# Fitting a nanobody to an exposed strand of an iron-molybdenum cofactor biosynthesis protein

An exposed beta strand poses an awkward chemical problem. Its backbone offers hydrogen bonds only to a partner in the right register, while its side chains mix hydrocarbon with charged groups that are already comfortable in water. Here that surface belongs to a dinitrogenase iron-molybdenum cofactor biosynthesis protein from Spirochaetota, possibly just one domain of it, and the binder is a 125-residue nanobody. Every structure and binding outcome below is predicted, and none has been measured.

Target sequence: MKTAIPTNDKISISNVFGRAEYFAIFDESGIVEILDNRENAKLPGGAGINTAQALIKNEVNRIITIDFGPKAKDTIKDRNIEVIMVKEEKTINDLIKQYK

Starting nanobody: QVQLVESGGGSVQAGGSLRLSCAASGTTISNYNMGWFRQAPGKEREGVAALFTSDGSTYYADSVKGRFTVSLDNAKNTVYLQMNSLKPEDTALYYCAAINASEGKVSFRNGYDYWGQGTQVTVSA

Here is the predicted structure of the unmutated complex.
């Protein structure tokens, strides 16, 4: 199961989804990829859609995020992808330990 | 004709240091994100370090953090892996790998388009 976490500093979960600069992608063995999302993050519009599409392209099955907008939600709606909403900033390592 | 050639491998005692080089030809290395991998006999190949060339960001496997450092020399079209405090467990064939930077990612498994032939590192107790 591939899980993606938005991050701007590669240490902590970002408060935003579509405009996050990076995604850390992990599975049961730990971090497997770091995705550079800055081209999507800088879009004048459609950042959430394009970010969600990038995660689909990278075969992500689960997203852990503080924020998840309606356009991103619509983009993944028919794609067996779980979204876990968290309320507070946590480190990526803590989230990996909790959800791997 | 993109080619990656590793060099700098060899034998060293535990606690020693080696610097591996990955020289690129047929392209400009800064157009690629780079990875270093290793494979010990009877084990799966594993990623040890990665580099985003756009901003110089580096990532390391837990087993080598604090001991290994990746650097880029654009003028020499070469990526380096500085390996300090070497352990017998670091004994492996070391490969560099490249993926077009436009793919926007680095990986610790595979998914790179170009691979070198490898350079052997042997660390004795």
């Amino acid at each position: 199961m591939k899980t993606a976490i938005p991050t701007n500093d590669k240490i902590s979960i970002s408060n935003v989804f579509g405009r996050a600069e990076y995604f850390a992608i992990f599975d049961e063995s730990g971090i497997v990829e770091i995705l550079d999302n800055r081209e999507n993050a800088k879009l004048p519009g459609g950042a959430g859609i394009n970010t969600a599409q990038a995660l689909i392209k990278n075969e992500v099955n689960r997203i852990i995020t503080i924020d998840f907008g309606p356009k991103a939600k619509d983009t993944i709606k028919d794609r067996n992808i779980e979204v876990i909403m968290v309320k507070e900033e946590k480190t990526i390592n803590d989230l990996i330990k909790q959800y791997k | 004709q993109v080619q990656l050639v590793e060099s700098g491998g060899g034998s060293v005692q535990a606690g020693g240091s080696l610097r591996l080089s990955c020289a690129a030809s047929g392209t400009t290395i800064s157009n690629y994100n780079m990875g270093w991998f290793r494979q010990a006999p009877g084990k799966e190949r594993e990623g040890v370090a990665a580099l985003f060339t756009s901003d110089g960001s580096t990532y390391y496997a837990d087993s080598v953090k604090g001991r290994f450092t990746v650097s880029l020399d654009n003028a020499k079209n070469t990526v380096y892996l500085q390996m300090n405090s070497l352990k017998p467990e670091d004994t492996a064939l070391y490969y560099c790998a490249a993926i077009n930077a436009s793919e926007g990612k680095v990986s610790f498994r595979n998914g790179y388009d170009y691979w070198g032939q490898g350079t052997q590192v042997t660390v004795s107790a």

Numbering runs sequentially along each chain, with no antibody scheme applied. Initially, the binder's CDR3 pairs its backbone with target V32, I34 and D36, while CDR2 meets target K10, Y22, I34, D36 and R38. Each round makes replacements in the best design so far, called the reference.

## Round 1: F52R/S107P

Binder F52, in CDR2, rests against target I34 and D36, while S107, in CDR3, only grazes target V32 and E33. The pair is predicted to be severely damaging, with no reliable bound pose. Arginine gives up aromatic packing, and proline lacks a backbone NH and may bend the paired strand, so either could be responsible.

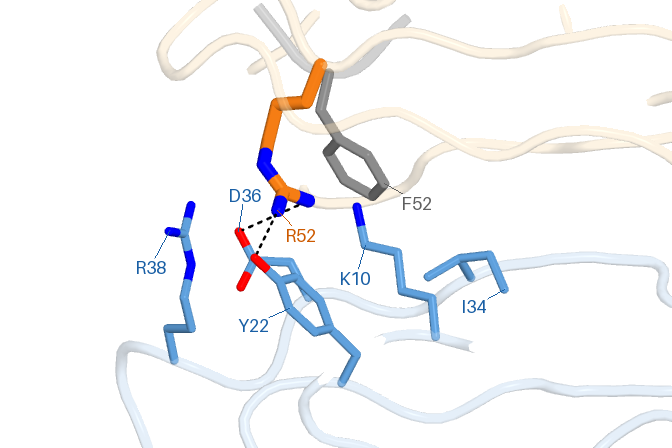
F52R near target K10, Y22, I34, D36 and R38, with the old side chain gray, the new one orange and target residues blue. Here and below, any dashes link polar atoms that lie close in one sampled model; the text goes by what most predictions agree on, which may be fewer bonds.

## Round 2: S107R

This time binder S107, with its marginal contact to target V32 and E33, is replaced alone. The variant comes out far ahead in the prediction and becomes the reference.

R107 forms a salt bridge with E33, probably because it has the reach and charge that serine lacks. Nearby, binder F108 gains packing on target E33 and I34, while binder R109 loses its contacts with target S29 and V32.

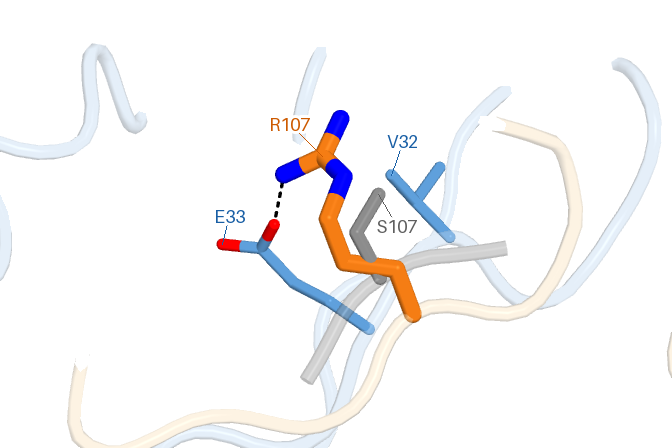
S107R beside target V32 and E33.

## Round 3: G104R

Binder G104, in CDR3, makes a backbone-to-backbone hydrogen bond with target D36. Arginine here is predicted to boost binding, and it is carried forward with R107.

The backbone bond survives, and the new side chain lies against target D36 and E39, forming a salt bridge with D36. It appears to exploit an acidic patch that glycine leaves unused.

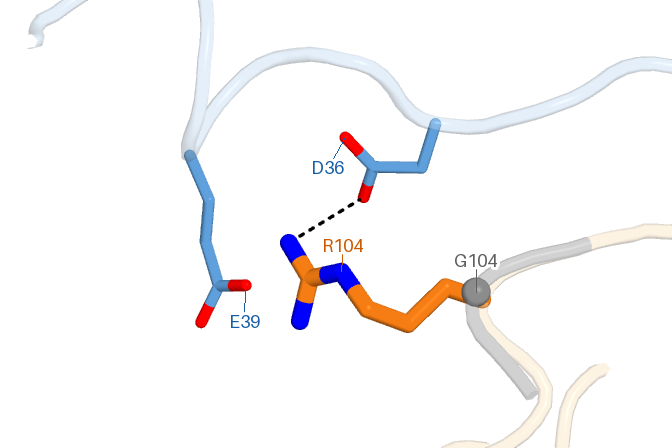
G104R beside target D36 and E39.

## Round 4: R107E/F108V

Binder R107 pairs with target E33. Its neighbor F108 covers target I31, E33 and I34 and bonds to the V32 backbone. Together these replacements are computed to be strongly unfavorable, and no convincing complex forms. Glutamate would face a like charge at E33, while valine offers less packing surface, but their effects cannot be separated.

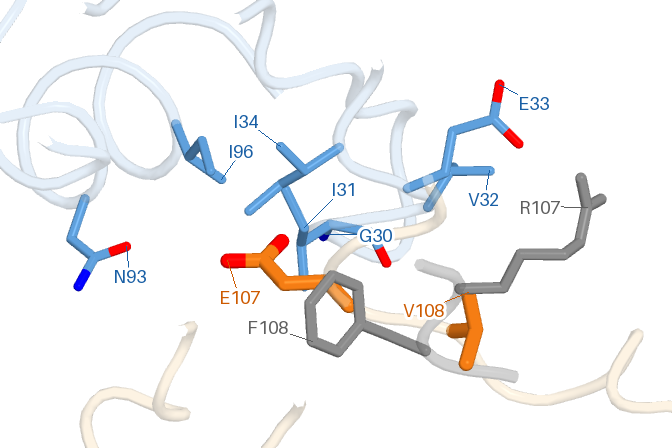
R107E/F108V overlaid on the reference pose, near target I31, V32, E33 and I34.

## Round 5: R107F/F108M

The same binder positions change, one holding the salt bridge to target E33 and the other packing around target I31 and I34. This variant falls far behind in the prediction, without a trustworthy pose. Phenylalanine cannot supply the ion pair, a plausible cost, though the result says little about methionine alone.

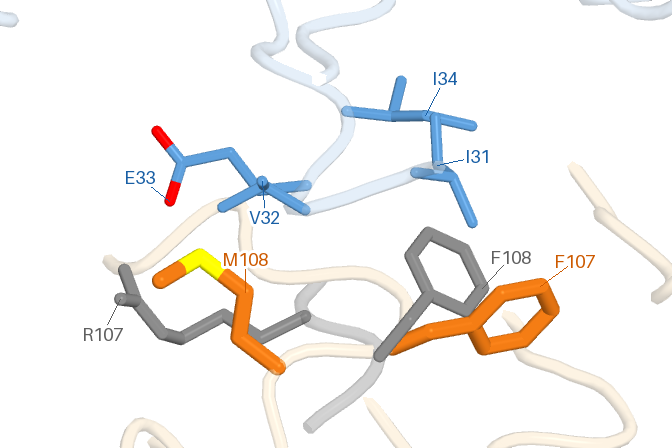
R107F/F108M overlaid on the reference pose, alongside target I31, V32, E33 and I34.

## Round 6: F52L/R104K

In the reference, binder F52 sits against target K10, Y22 and I34, and R104 engages target D36 and E39. The combination is predicted to diminish binding sharply, leaving no dependable pose. Leucine stays hydrophobic and lysine stays positive, so shape may matter, whether that of the flat ring or of arginine's broad guanidinium group.

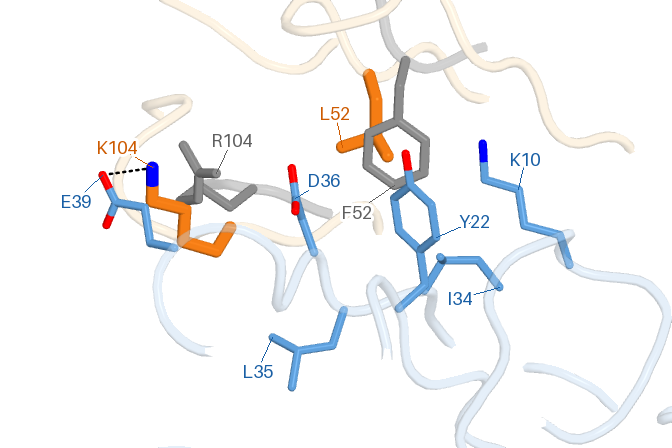
F52L/R104K among target K10, Y22, I34, D36 and E39.

## Round 7: Y59L/R109W

Binder Y59, in CDR2, leans on target K10 and I34 and hydrogen-bonds to target N93. R109, in CDR3, makes a salt bridge with target D27 and bonds to the backbone of S29, G30 and I31. Replacing both is predicted to be very damaging, and the binder finds no clear placement. Neither new side chain can reproduce the old polar contacts, which may explain the loss.

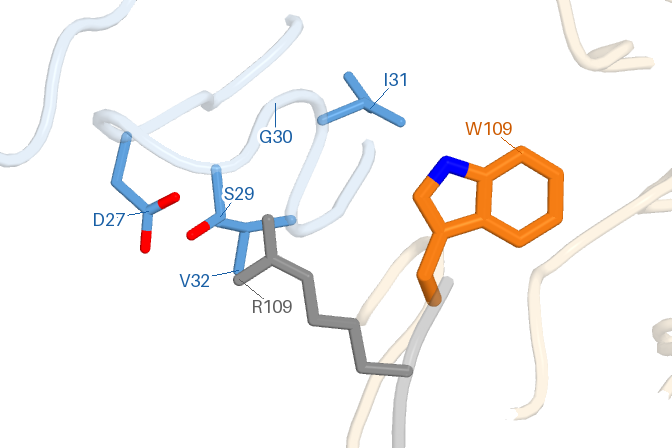
R109W overlaid on the reference pose, near target D27, S29, G30 and I31.

## Round 8: F52D/Y59F

Binder F52 and Y59 both contact target K10 and I34, with F52 also reaching Y22 and Y59 bonding to N93. In the prediction this pair comes out far behind, with no credible complex. Trading a ring for a carboxylate beside I34 looks more disruptive than removing a hydroxyl, although neither replacement is tested alone.

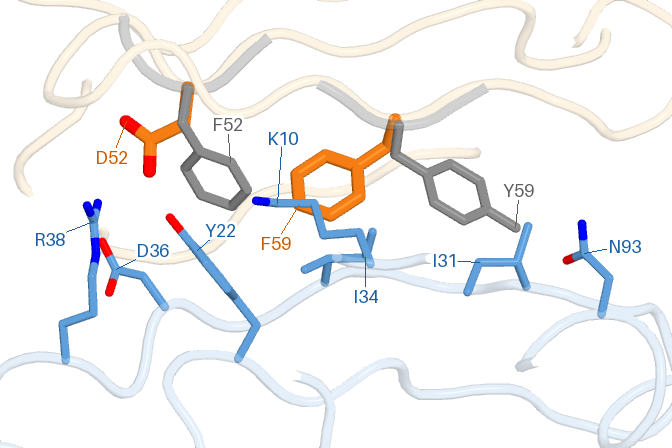
F52D/Y59F overlaid on the reference pose, among target K10, Y22, I34, D36 and N93.

## Round 9: T58A

Binder T58, in CDR2, just brushes target K10. Alanine is predicted to be tolerated, with essentially no change, so the reference keeps threonine.

A58 is similarly peripheral. The salt bridge between binder R104 and target D36 disappears without an evident penalty, suggesting that this particular pairing is dispensable.

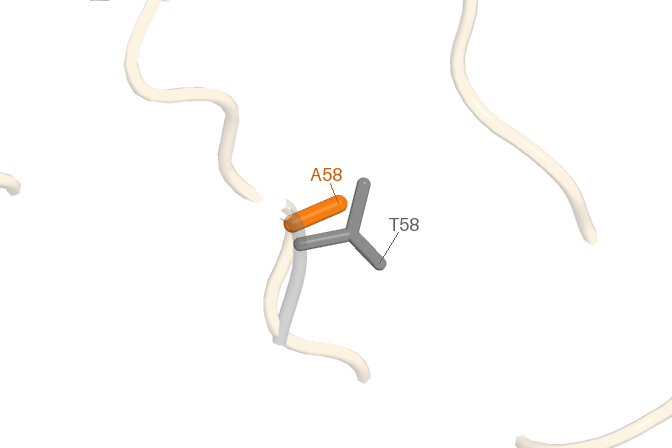
T58A, with no target residue close enough to be drawn.

## Round 10: R109L

Binder R109 ties target D27 to the neighboring loop backbone at S29, G30 and I31. Leucine is computed to be highly unfavorable, and no reliable pose remains.

This single replacement shows that the position matters in its own right. A hydrocarbon side chain offers neither charge nor hydrogen-bond donors, the likely problem here and one shared by the earlier tryptophan's lack of a guanidinium group.

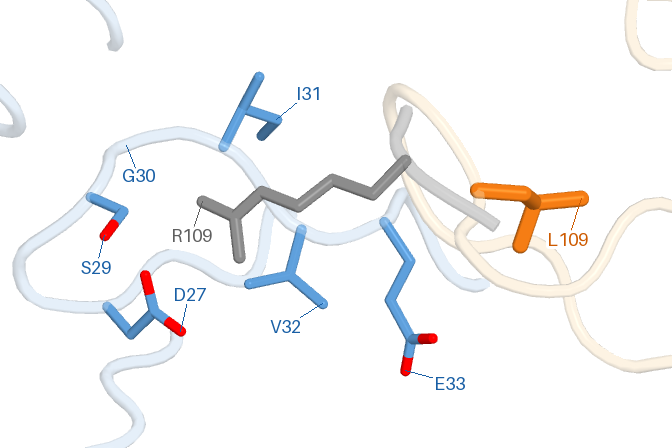
R109L overlaid on the reference pose, near target D27, S29, G30 and I31.

## Round 11: R104W/R107F

Binder R104 contacts target D36 and E39, and R107 pairs with target E33. Putting aromatics at both is predicted to diminish binding greatly, with no well-defined complex. Losing positive charge along an acidic strand is a reasonable explanation, and the added bulk may contribute.

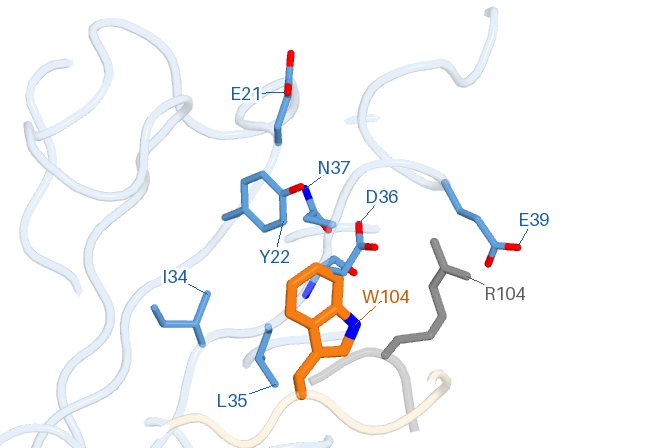
R104W overlaid on the reference pose, near target L35, D36 and E39.

## Round 12: T58E

Binder T58, at the fringe of target K10, now becomes glutamate. The variant comes out behind in the prediction and is dropped.

E58 makes no salt bridge with the lysine. Elsewhere, binder R107 gains packing on target E33, binder D62 loses contact with target N93, and R104 loses its bridge to D36. That bridge also vanished harmlessly with alanine, so these contacts do not clearly explain the decline.

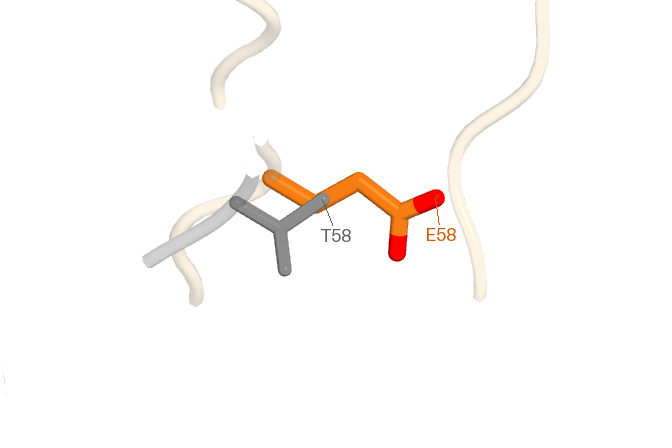
T58E, with no target residue near enough to appear.

## Round 13: Y59K/R104H

Binder Y59 touches target K10, I34 and N93, while R104 lies over target D36 and E39. These replacements are predicted to be heavily damaging, and the pose becomes uncertain. Lysine would bring a like charge toward K10 while removing a ring, and histidine is shorter than arginine and mostly neutral. Either could contribute.

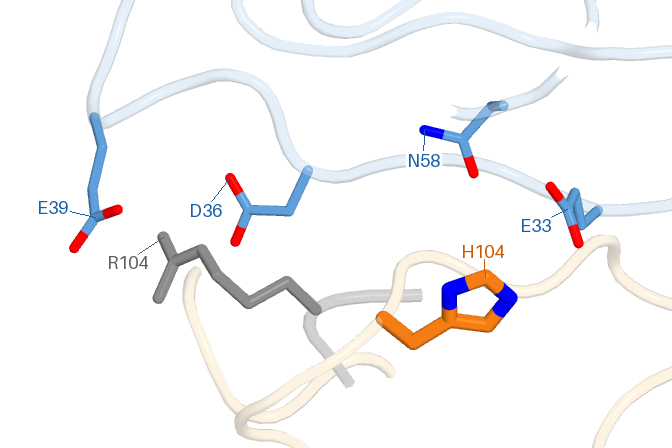
R104H overlaid on the reference pose, near target D36 and E39.

## Round 14: F108M/N110D

Binder F108 packs across target I31, E33 and I34 and bonds to the V32 backbone, whereas N110, also in CDR3, has no persistent target contact. The pair is predicted to be advantageous and joins both added arginines in the new reference.

M108 keeps the backbone bond and packs only on I31, and D110 stays clear of the target. Binder V106 gains packing on I34, while the R104 bridge to D36, D62 packing on N93 and R109 packing on S29 are lost. Flexible methionine may let the strand settle, or aspartate may influence the loop's shape, so the credit belongs to the pair. Evidently methionine can be accommodated, which points toward R107F as the trouble in round 5.

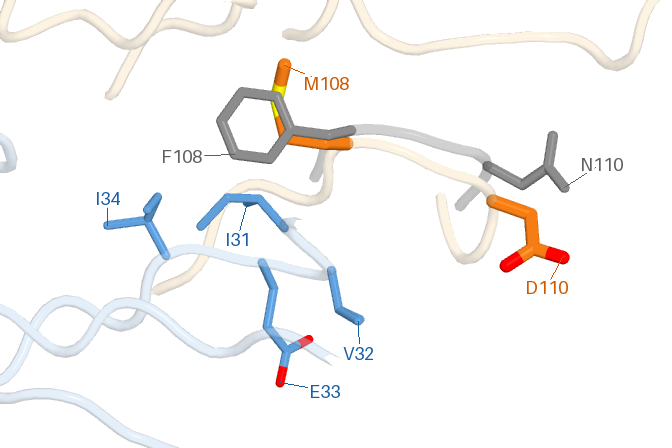
F108M/N110D near target I31, V32, E33 and I34.

## Round 15: V106T

Binder V106, in CDR3, meets target I34 through both a backbone hydrogen bond and side-chain packing. Threonine comes out far behind in the prediction, lacking a reliable pose.

The two residues have nearly the same shape, so polarity is the likely cause. A hydroxyl pressed against isoleucine would give up water without finding a new partner.

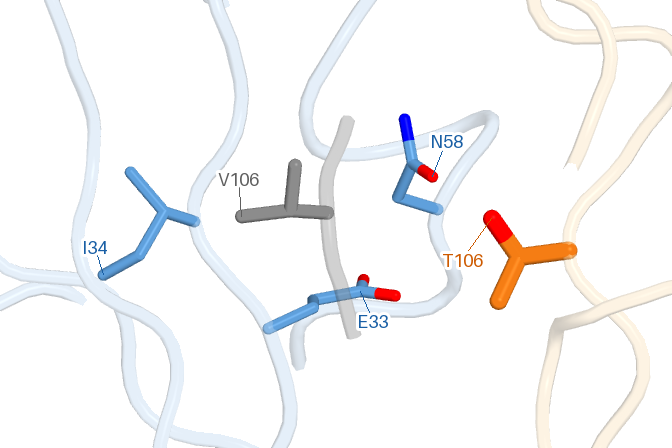
V106T overlaid on the reference pose, near target E33, I34 and N58.

## Round 16: D55I/R104P

Binder D55, in CDR2, hydrogen-bonds to target Y22 and forms a salt bridge with target R38. R104 bonds to the D36 backbone and now pairs its charge with E39. The double replacement is computed to be deeply unfavorable, yielding no convincing pose. Isoleucine cannot make D55's polar contacts, and proline both removes a charge and may disturb strand pairing.

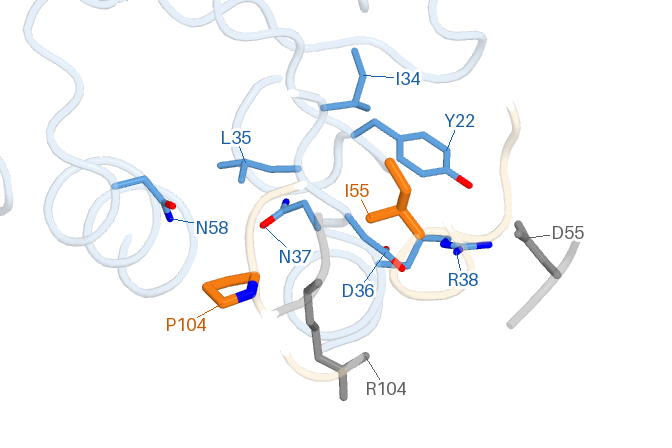
D55I/R104P overlaid on the reference pose, near target Y22, D36 and R38.

## Round 17: F52V/R107A

Binder F52 nestles among target K10, Y22, I34 and D36, and R107 both packs and pairs with target E33. Shortening the two is predicted to diminish binding drastically, and no clear complex emerges. Both the aromatic surface and the ion pair are removed, so the loss cannot be assigned to one position.

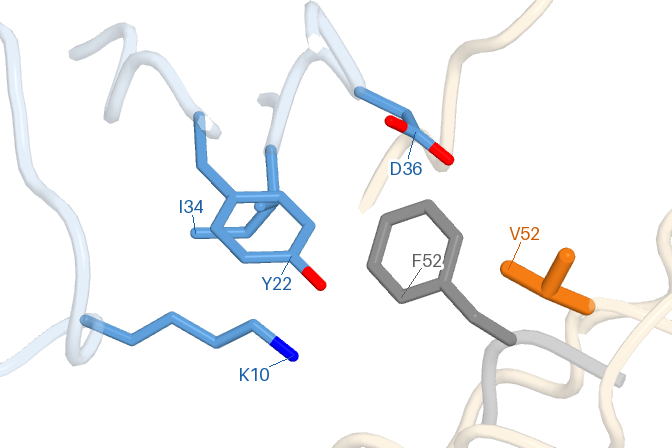
F52V among target K10, Y22, I34 and D36.

## Round 18: M108L

Binder M108 lies against target I31 and bonds to the V32 backbone. Leucine is computed to be unfavorable, and methionine stays.

L108 retains both interactions and adds packing on V32, while binder R109 gains a hydrogen bond to target S29. The contacts therefore do not explain the decline, though a branched side chain may fit less comfortably than a flexible one.

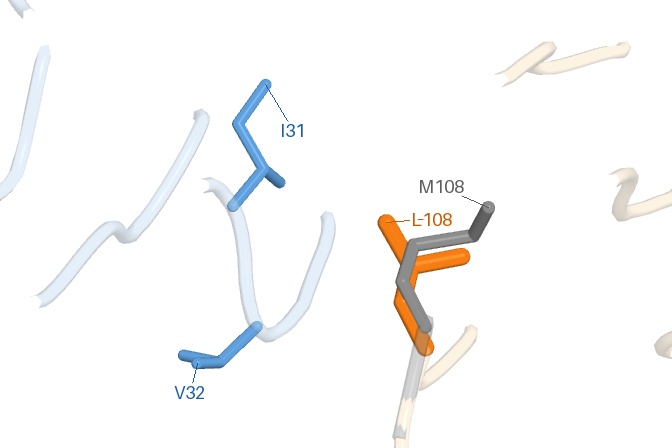
M108L beside target I31 and V32.

## Round 19: R107N

Binder R107 lies along target E33 and forms a salt bridge with it. With asparagine, the design comes out far behind in the prediction, and the reference stands.

N107 merely skims V32 and E33, much as serine did, and a new bond from binder R109 to target S29 does not compensate. Polarity alone seems insufficient without arginine's length and charge.

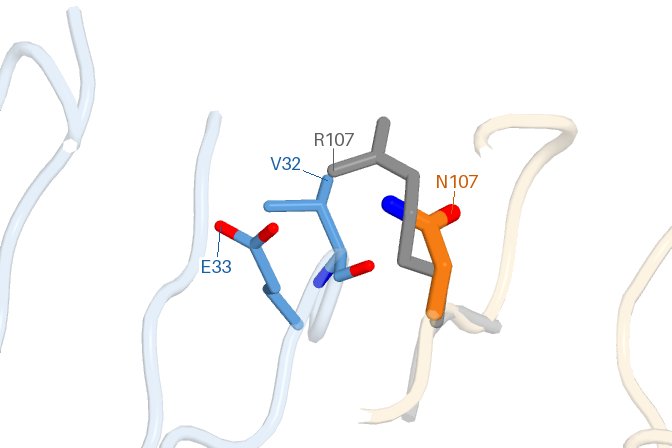
R107N beside target V32 and E33.

## The best design and what the target favors

The best design is the round 14 variant, G104R/S107R/F108M/N110D. It comes out far ahead of the start in the prediction and has a confidently modelled interface.

Final nanobody: QVQLVESGGGSVQAGGSLRLSCAASGTTISNYNMGWFRQAPGKEREGVAALFTSDGSTYYADSVKGRFTVSLDNAKNTVYLQMNSLKPEDTALYYCAAINASERKVRMRDGYDYWGQGTQVTVSA

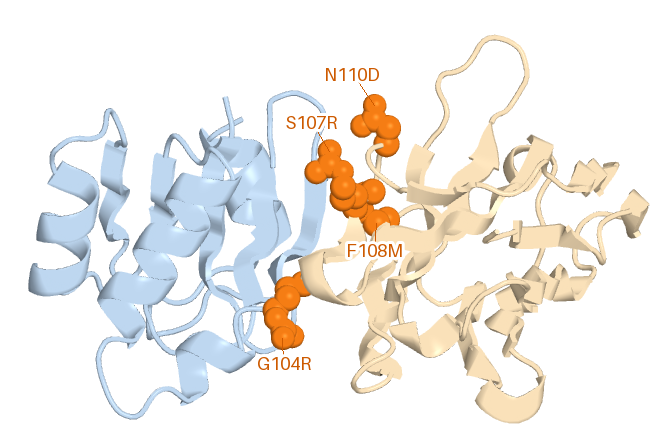
The whole final complex, with the target pale blue, the binder pale orange and side chains that differ from the start as orange spheres.

The predictions favor a CDR3 that pairs through binder positions 104, 106 and 108 with the backbone of target D36, I34 and V32, and presents long, positive side chains to the surrounding acids. R107 against target E33 gives the largest predicted gain, R104 near D36 and E39 adds to it, and R109 at D27 appears important to keep. Binder K105 also pairs with E33, but is untested.

Between those charges, the models prefer nonpolar packing, with valine at 106 against target I34 and methionine over leucine at 108 against I31. The benefit of M108 over phenylalanine is seen only together with D110. In CDR2, they favor retaining aromatic F52 and Y59 around target K10 and I34, and acidic D55 facing Y22 and R38, although these were only ever replaced in pairs with other changes.

The predictions argue against a short or uncharged residue at 107, a hydrophobic one at 109, a hydroxyl at 106 and glutamate at the otherwise peripheral position 58. Proline within the paired strand is also suspect. Above all, they favor positive charge aimed at the target's carboxylates, with the contact over I34 kept nonpolar.